Interviewer: What surface does this nanobody cover on its target, a sensory transduction regulator from Caloramator?

The target sequence is: MEIDAKALVLMKRENGVLQEELGSYEIEEGLNLVYKAYVEDGKVYLFLTTKDDVTDEEFTQIYDMYDIEKYSQMGYKVEEIDDEYNPMWCVELDFVDDHEEMQERLNDVILFHNDEMNRIYEEIR

The starting nanobody is: DVQLQASGGGSVQAGGSLRLSCVASQNISGLAITGWYRQVPGSQRERVALIMFSGITYAGSVEGRFTISRDNAKNSIYLQMNNLKPEDSAVYYCRALRGSSYWGQGTQVTVSS

Co-folded model of the target and the binder:
């Protein structure tokens, strides 16, 4: 690989249109599970999915086993996105100007998601 | 607010071991995230090991050499560091997440070759 791009770029979005880059954050693990992310009205919307296509049975099992309640314990909101081929969640975080803090929050969420998906896959595959 | 006190750092030769301790001012059982980070001057703070609910994650550079644990009865988080290398030299910070992140003051680890 010419560049090991382990960075998540947050773009500002206004009225559905991406504007400027607000920051680039290094993600330690699980960047391949991020579908997209953007910032709108001071909130980060982070879309998380599976590493590969799942079967219809796996789709149901994954949503049933995914512990979304833990997001509230971390202080974040989460929504299941139910009109996609694979399971998908949108996690809402506050955007913060402090680069280190923003990066930590993004990594907390993505590491949790990665760990949760690994746990579930160990059970169903 | 959670106050964290880190200790156990020091100087050691490569191949040696150290055990870091972090004592919290409040009950840490049930916290979403507790763990250890490290920072070399001029670089960003990096994850070393986290206890994330019931799961544990390690940075790849320390996996197999470092072990994180938590003693809820003592409100303490530990990092056992074995087979230390010069590149492990850093200030080590403990962290607890309760709404916001709370950080210890850091403890210096220096590994000489």
């Amino acid at each position: 690989m010419e560049i090991d791009a382990k960075a998540l770029v947050l773009m500002k979005r206004e009225n559905g249109v991406l504007q400027e880059e607000l920051g680039s954050y290094e993600i330690e693990e699980g960047l391949n599970l991020v579908y997209k992310a953007y910032v709108e009205d001071g909130k980060v919307y982070l879309f998380l999915t599976t590493k590969d296509d799942v079967t219809d049975e796996e789709f149901t099992q994954i949503y049933d086993m995914y512990d979304i309640e833990k997001y509230s314990q971390m202080g974040y909101k989460v929504e299941e996105i139910d009109d996609e081929y694979n399971p998908m969640w949108c996690v809402e975080l506050d955007f913060v100007d402090d680069h280190e803090e923003m990066q930590e929050r993004l990594n907390d969420v993505i590491l949790f998601h990665n760990d949760e998906m690994n746990r579930i896959y160990e059970e169903i595959r | 607010d959670v106050q964290l006190q880190a200790s156990g750092g020091g100087s050691v030769q490569a191949g040696g071991s150290l055990r870091l301790s972090c004592v919290a001012s409040q009950n840490i059982s049930g916290l979403a995230i507790t763990g250890w980070y490290r920072q070399v001057p001029g670089s960003q703070r990096e994850r070393v090991a986290l206890i994330m609910f019931s799961g544990i994650t390690y940075a790849g550079s320390v996996e197999g050499r470092f072990t994180i644990s938590r003693d809820n009865a003592k409100n303490s988080i530990y990092l056992q560091m074995n087979n230390l290398k010069p590149e492990d030299s850093a200030v080590y910070y403990c962290r607890a997440l309760r709404g916001s992140s709370y950080w210890g003051q850091g403890t210096q680890v220096t590994v000489s070759s």

Designer: A mostly helical face, rich in acidic side chains, with hydrophobic ones among them. All structures and binding effects described here are computed predictions, not laboratory measurements. Residues are numbered sequentially along each chain, without an antibody scheme.

Interviewer: The opening round is Leu97Trp, in CDR3. How does it fare?

Designer: It ranks far lower than the start. Leu97 only grazes target Met74 and Asp108, and with tryptophan the nanobody has no reliable placement. The larger ring may be hard to accommodate in this starting context.

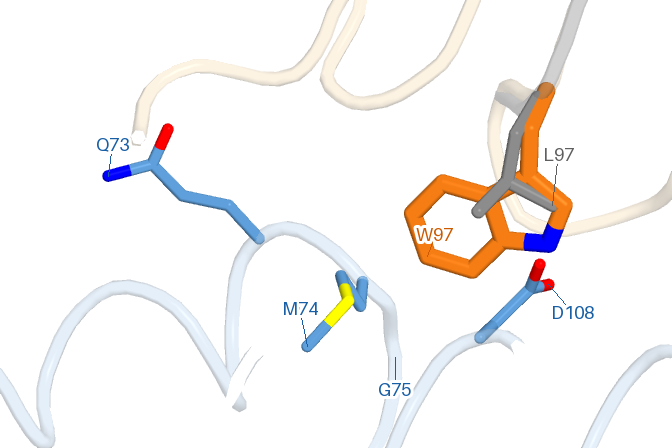
Leu97Trp overlaid on the earlier pose by target Met74 and Asp108, with the old side chain gray, the new orange and target residues blue. The close-ups each come from a single predicted structure, whose polar contacts are dashed; the text follows the consensus of the predictions, so the two can differ.

Interviewer: What about Phe53Tyr/Arg95Pro?

Designer: That ranks far below the start, with an uncertain pose. In CDR2, Phe53 rests against target Lys70, Gln73, Met74 and Phe112, while Arg95 in CDR3 forms a salt bridge with target Asp108. Tyrosine adds a polar hydroxyl, and proline removes the charge and constrains the backbone. Either could be responsible.

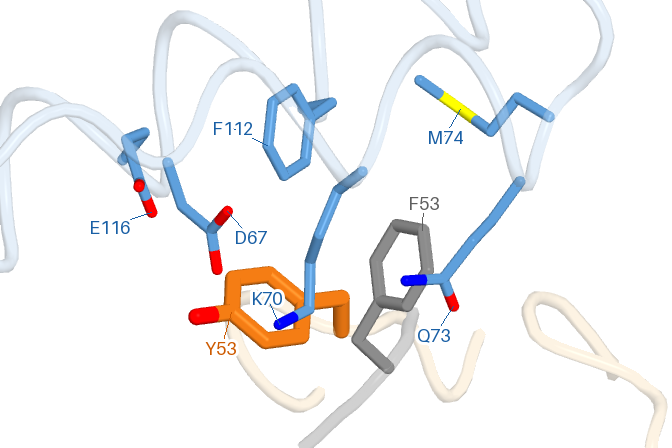
Phe53Tyr overlaid on the earlier pose, with target Lys70, Gln73, Met74 and Phe112.

Interviewer: And Phe53Trp/Leu97Ile?

Designer: Far lower than the start, and no dependable complex emerges. Tryptophan might crowd the patch Phe53 occupies, or isoleucine's branching might disturb CDR3.

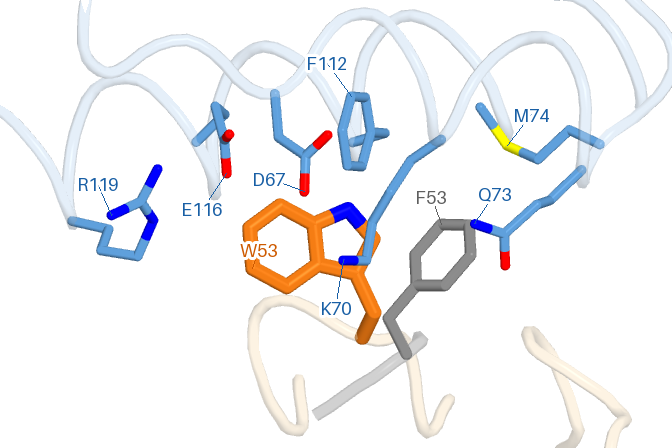
Phe53Trp overlaid on the earlier pose, near target Lys70, Met74 and Phe112.

Interviewer: How does Gly30Met/Leu97Ile do?

Designer: It also ranks far below the start. Gly30 in CDR1 has no lasting target contact, but its flexibility may help shape the loop. With an unsettled pose and Leu97Ile present again, the cause stays open.

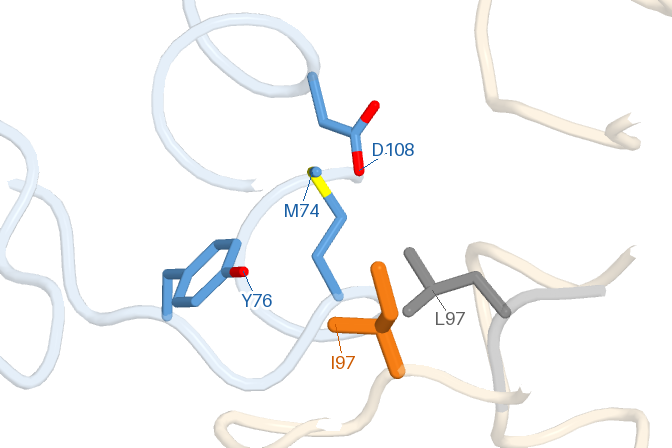
Leu97Ile with target Met74, Tyr76 and Asp108.

Interviewer: What happens with Ile33Thr/Arg95Tyr?

Designer: The pair ranks lower than the start. Ile33 in CDR1 lies against target Asp108, the same residue Arg95 pairs with. Giving up that packing or the charge pairing could hurt, though the new pose is too uncertain to tell.

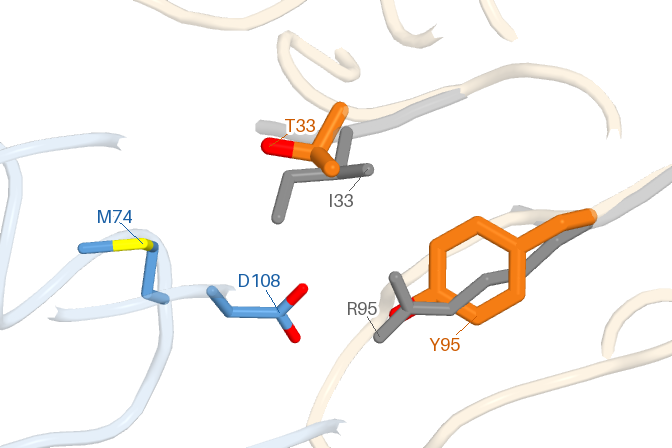
Ile33Thr/Arg95Tyr overlaid on the earlier pose, with target Met74 and Asp108.

Interviewer: And Phe53Leu/Arg95Met?

Designer: This ranks far lower than the start, again without a trustworthy placement. Leucine lacks the ring that meets target Met74 and Phe112, and methionine cannot form a salt bridge with target Asp108. Both losses may contribute.

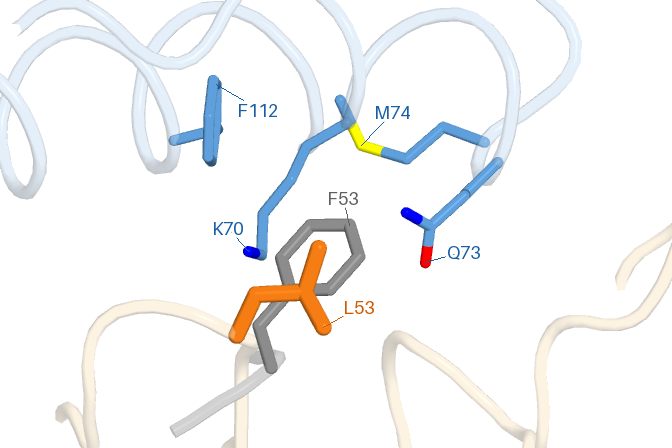
Phe53Leu overlaid on the earlier pose, with target Lys70, Gln73, Met74 and Phe112.

Interviewer: What does Tyr58Phe do in CDR2?

Designer: It ranks about level, so the start remains the best design so far. Tyr58 has no consistent target contact, and phenylalanine just brushes target Glu29. The binder's Arg95 and Ser101 gain contacts with target Glu104, to no clear benefit.

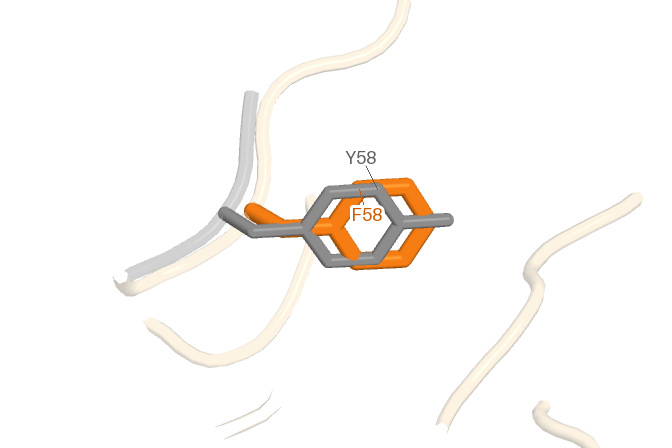
Tyr58Phe, with no target residue close enough to draw.

Interviewer: And Tyr58Val?

Designer: Valine ranks far below the start and leaves the pose in doubt. Target contacts don't explain this. Since phenylalanine is tolerated, an aromatic ring here may support the nanobody's own structure.

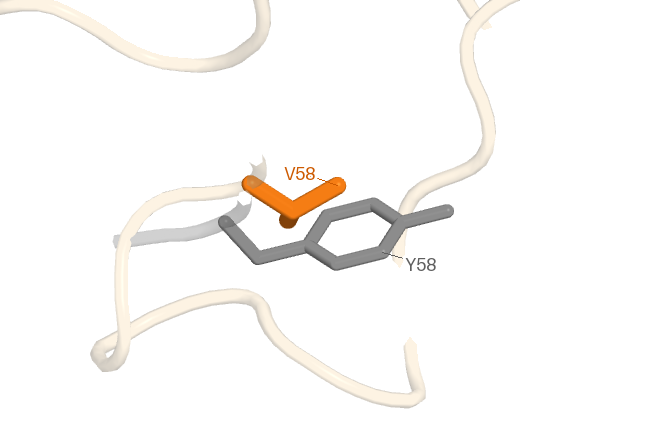
Tyr58Val, with no target residue within drawing range.

Interviewer: How about Gly55Val, also in CDR2?

Designer: It ranks higher and becomes the best design so far. Glycine makes no stable contact, whereas valine lightly touches target Asp115. In the binder's framework, Tyr37 gains packing and a hydrogen bond with target Glu104, while Arg47 leaves target Leu111. Valine's own contact is so small that it may act by stiffening the loop or shifting how the nanobody sits.

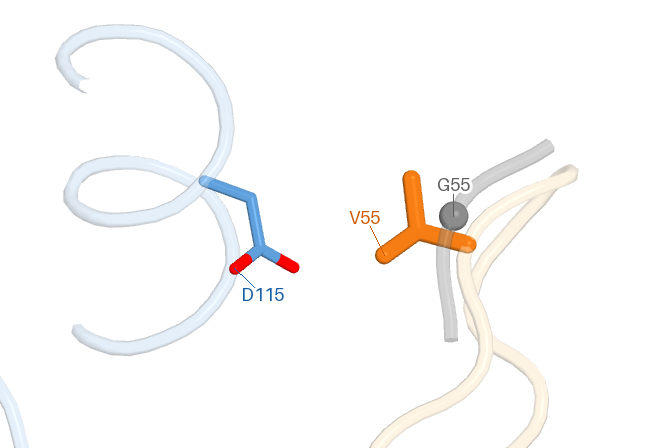
Gly55Val with target Asp115.

Interviewer: With Val55 carried forward, what does Thr57His do?

Designer: It ranks far higher and is kept. Thr57 in CDR2 scarcely reaches target Leu111. Histidine settles against that leucine and hydrogen bonds to target Asp115. Its ring probably suits this spot by offering a flat face to one neighbor and a polar nitrogen to the other.

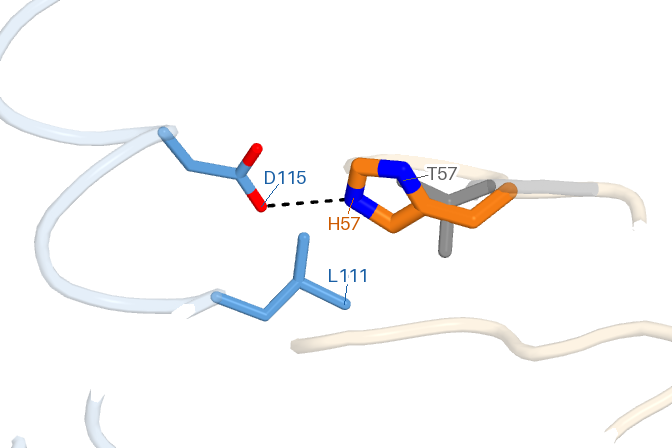
Thr57His with target Leu111 and Asp115.

Interviewer: On that design, what comes of Leu97Trp/Ser100Asp in CDR3?

Designer: The pair ranks higher, and both swaps join the best design so far. Leu97 by now rests on target Met74. Tryptophan instead hydrogen bonds to that residue's backbone and lies against target Tyr76 and Arg105. Ser100 has no regular partner, while aspartate forms a salt bridge with target Arg105, despite the nearby like charge of target Glu101. The binder's Ser101 gains a hydrogen bond to that glutamate, and its Ala32 loses contact with target Met74.

Leu97Trp alone ranks far lower on the starting design, so context seems to matter. Asp100, the CDR2 swaps or both could make the difference, and neither new swap can take sole credit.

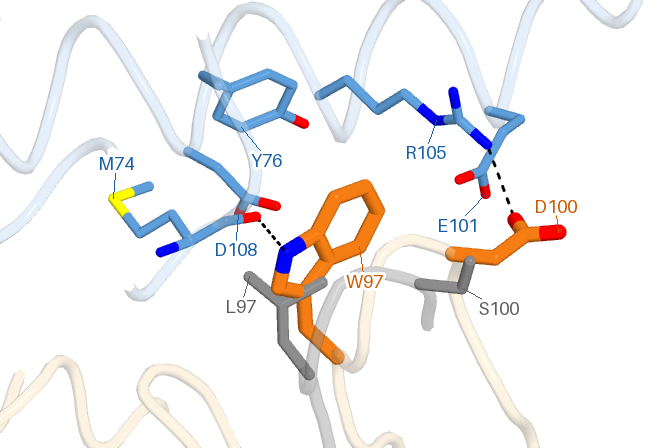
Leu97Trp/Ser100Asp with target Met74, Tyr76, Glu101 and Arg105.

Interviewer: What about Ser101Lys, next along CDR3?

Designer: It ranks lower than the best design so far. Lysine replaces serine's hydrogen bond to target Glu101 with packing and a salt bridge. However, the bridges from binder Asp100 to target Arg105 and from binder Arg47 to target Glu104 disappear. The new charge pair apparently costs the surrounding network more than it adds.

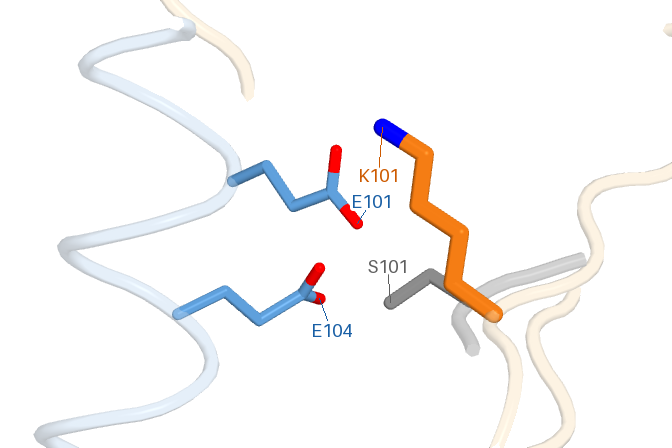
Ser101Lys with target Glu101 and Glu104.

Interviewer: And Met52Leu/Trp97Phe?

Designer: The ranking is essentially unchanged, and neither swap is kept. In CDR2, leucine retains methionine's contacts with target Leu111 and Phe112 but not Asp108. Phenylalanine still meets target Tyr76 and Arg105, without the hydrogen bond to the target's Met74 backbone. That bond may be dispensable, although the other swap or shifted contacts elsewhere could mask its loss.

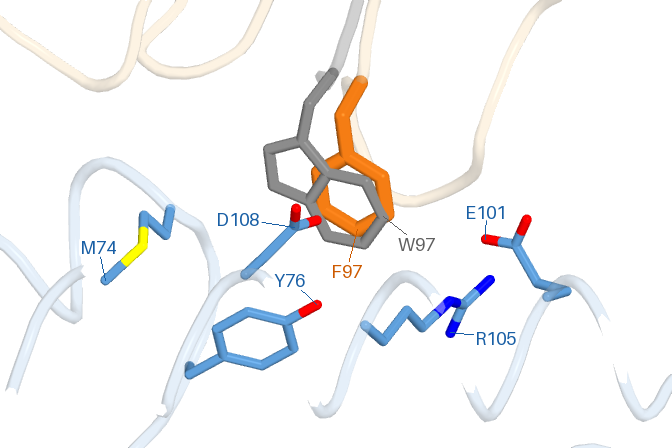
Trp97Phe with target Met74, Tyr76 and Arg105.

Interviewer: How does Phe53Leu fare by itself?

Designer: Lower than the best design so far. Leucine keeps target Lys70, Gln73 and Phe112 within reach but loses Met74. Hydrogen bonds from framework Gln44 and Arg45 to target Gln103 and Glu100 also go. The aromatic ring likely fills this patch better and helps seat the whole nanobody.

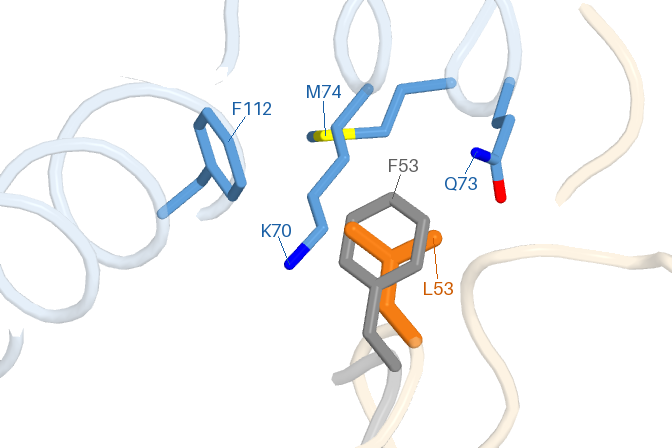
Phe53Leu with target Lys70, Gln73, Met74 and Phe112.

Interviewer: What does Trp97His give?

Designer: A lower rank, so tryptophan stays. Histidine preserves the bond to the target's Met74 backbone and the packing against target Arg105, but hydrogen bonds to target Tyr76 instead of lying against it. Binder Gly99 adds a backbone hydrogen bond with target Met74. Taken with the phenylalanine round, this suggests that ring packing matters more in this design than extra hydrogen bonds.

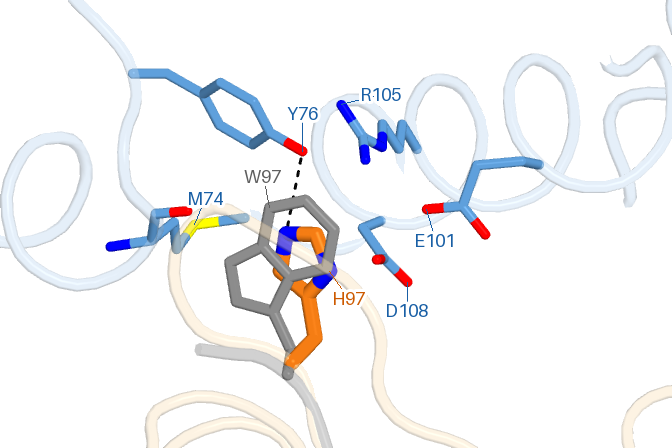
Trp97His with target Met74, Tyr76 and Arg105.

Interviewer: And Val55Thr?

Designer: It ranks about the same, and valine stays. Both side chains sit against target Asp115. Their shared branched shape, which glycine lacks, may count for more than polarity.

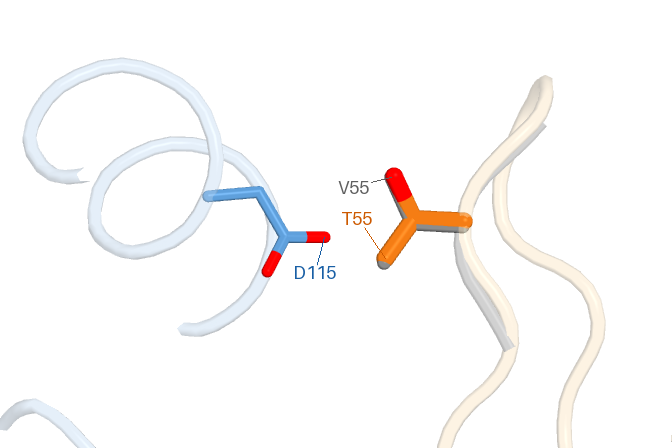
Val55Thr with target Asp115.

Interviewer: Which design is best overall?

Designer: The one carrying Gly55Val/Thr57His/Leu97Trp/Ser100Asp. It ranks far higher than the start, and its interface is predicted with confidence.

Its sequence is: DVQLQASGGGSVQAGGSLRLSCVASQNISGLAITGWYRQVPGSQRERVALIMFSVIHYAGSVEGRFTISRDNAKNSIYLQMNNLKPEDSAVYYCRAWRGDSYWGQGTQVTVSS

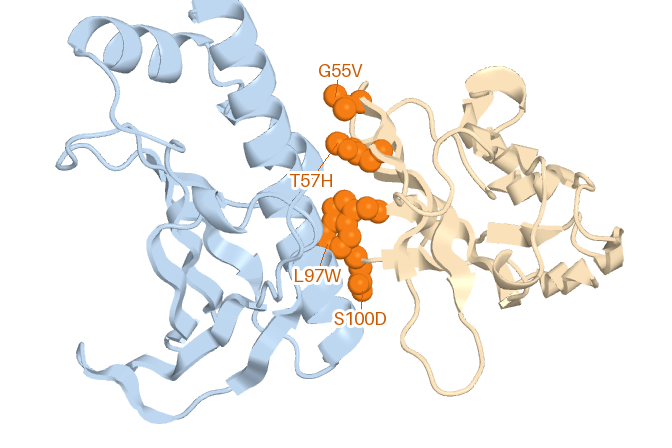
The whole final complex, with the target pale blue, the binder pale orange and side chains that differ from the start as orange spheres.

Interviewer: So what does this target want from a binder?

Designer: The predictions favor hydrophobic cover over target Met74, Leu111 and Phe112, from binder Phe53 and Met52, with leucine apparently acceptable at 52. Nearby, they favor a small branched residue at binder position 55 and histidine at 57, which reaches both target Leu111 and Asp115.

The target's acidic Glu100, Glu104 and Asp108 are met by the binder's Arg45, Arg47 and Arg95, with hydrogen bonds to the same helix from framework Tyr37 and Gln44. Keeping Arg95 looks prudent, though it is never swapped alone. With the CDR2 swaps in place, the predictions favor a large hydrophobic ring at binder position 97 against target Tyr76 and Arg105, together with binder Asp100 and Ser101.

They argue against losing the binder's aromatic rings at 53 or 58, placing histidine at 97, or adding lysine at 101, where a positive charge ranks lower even on this acidic surface.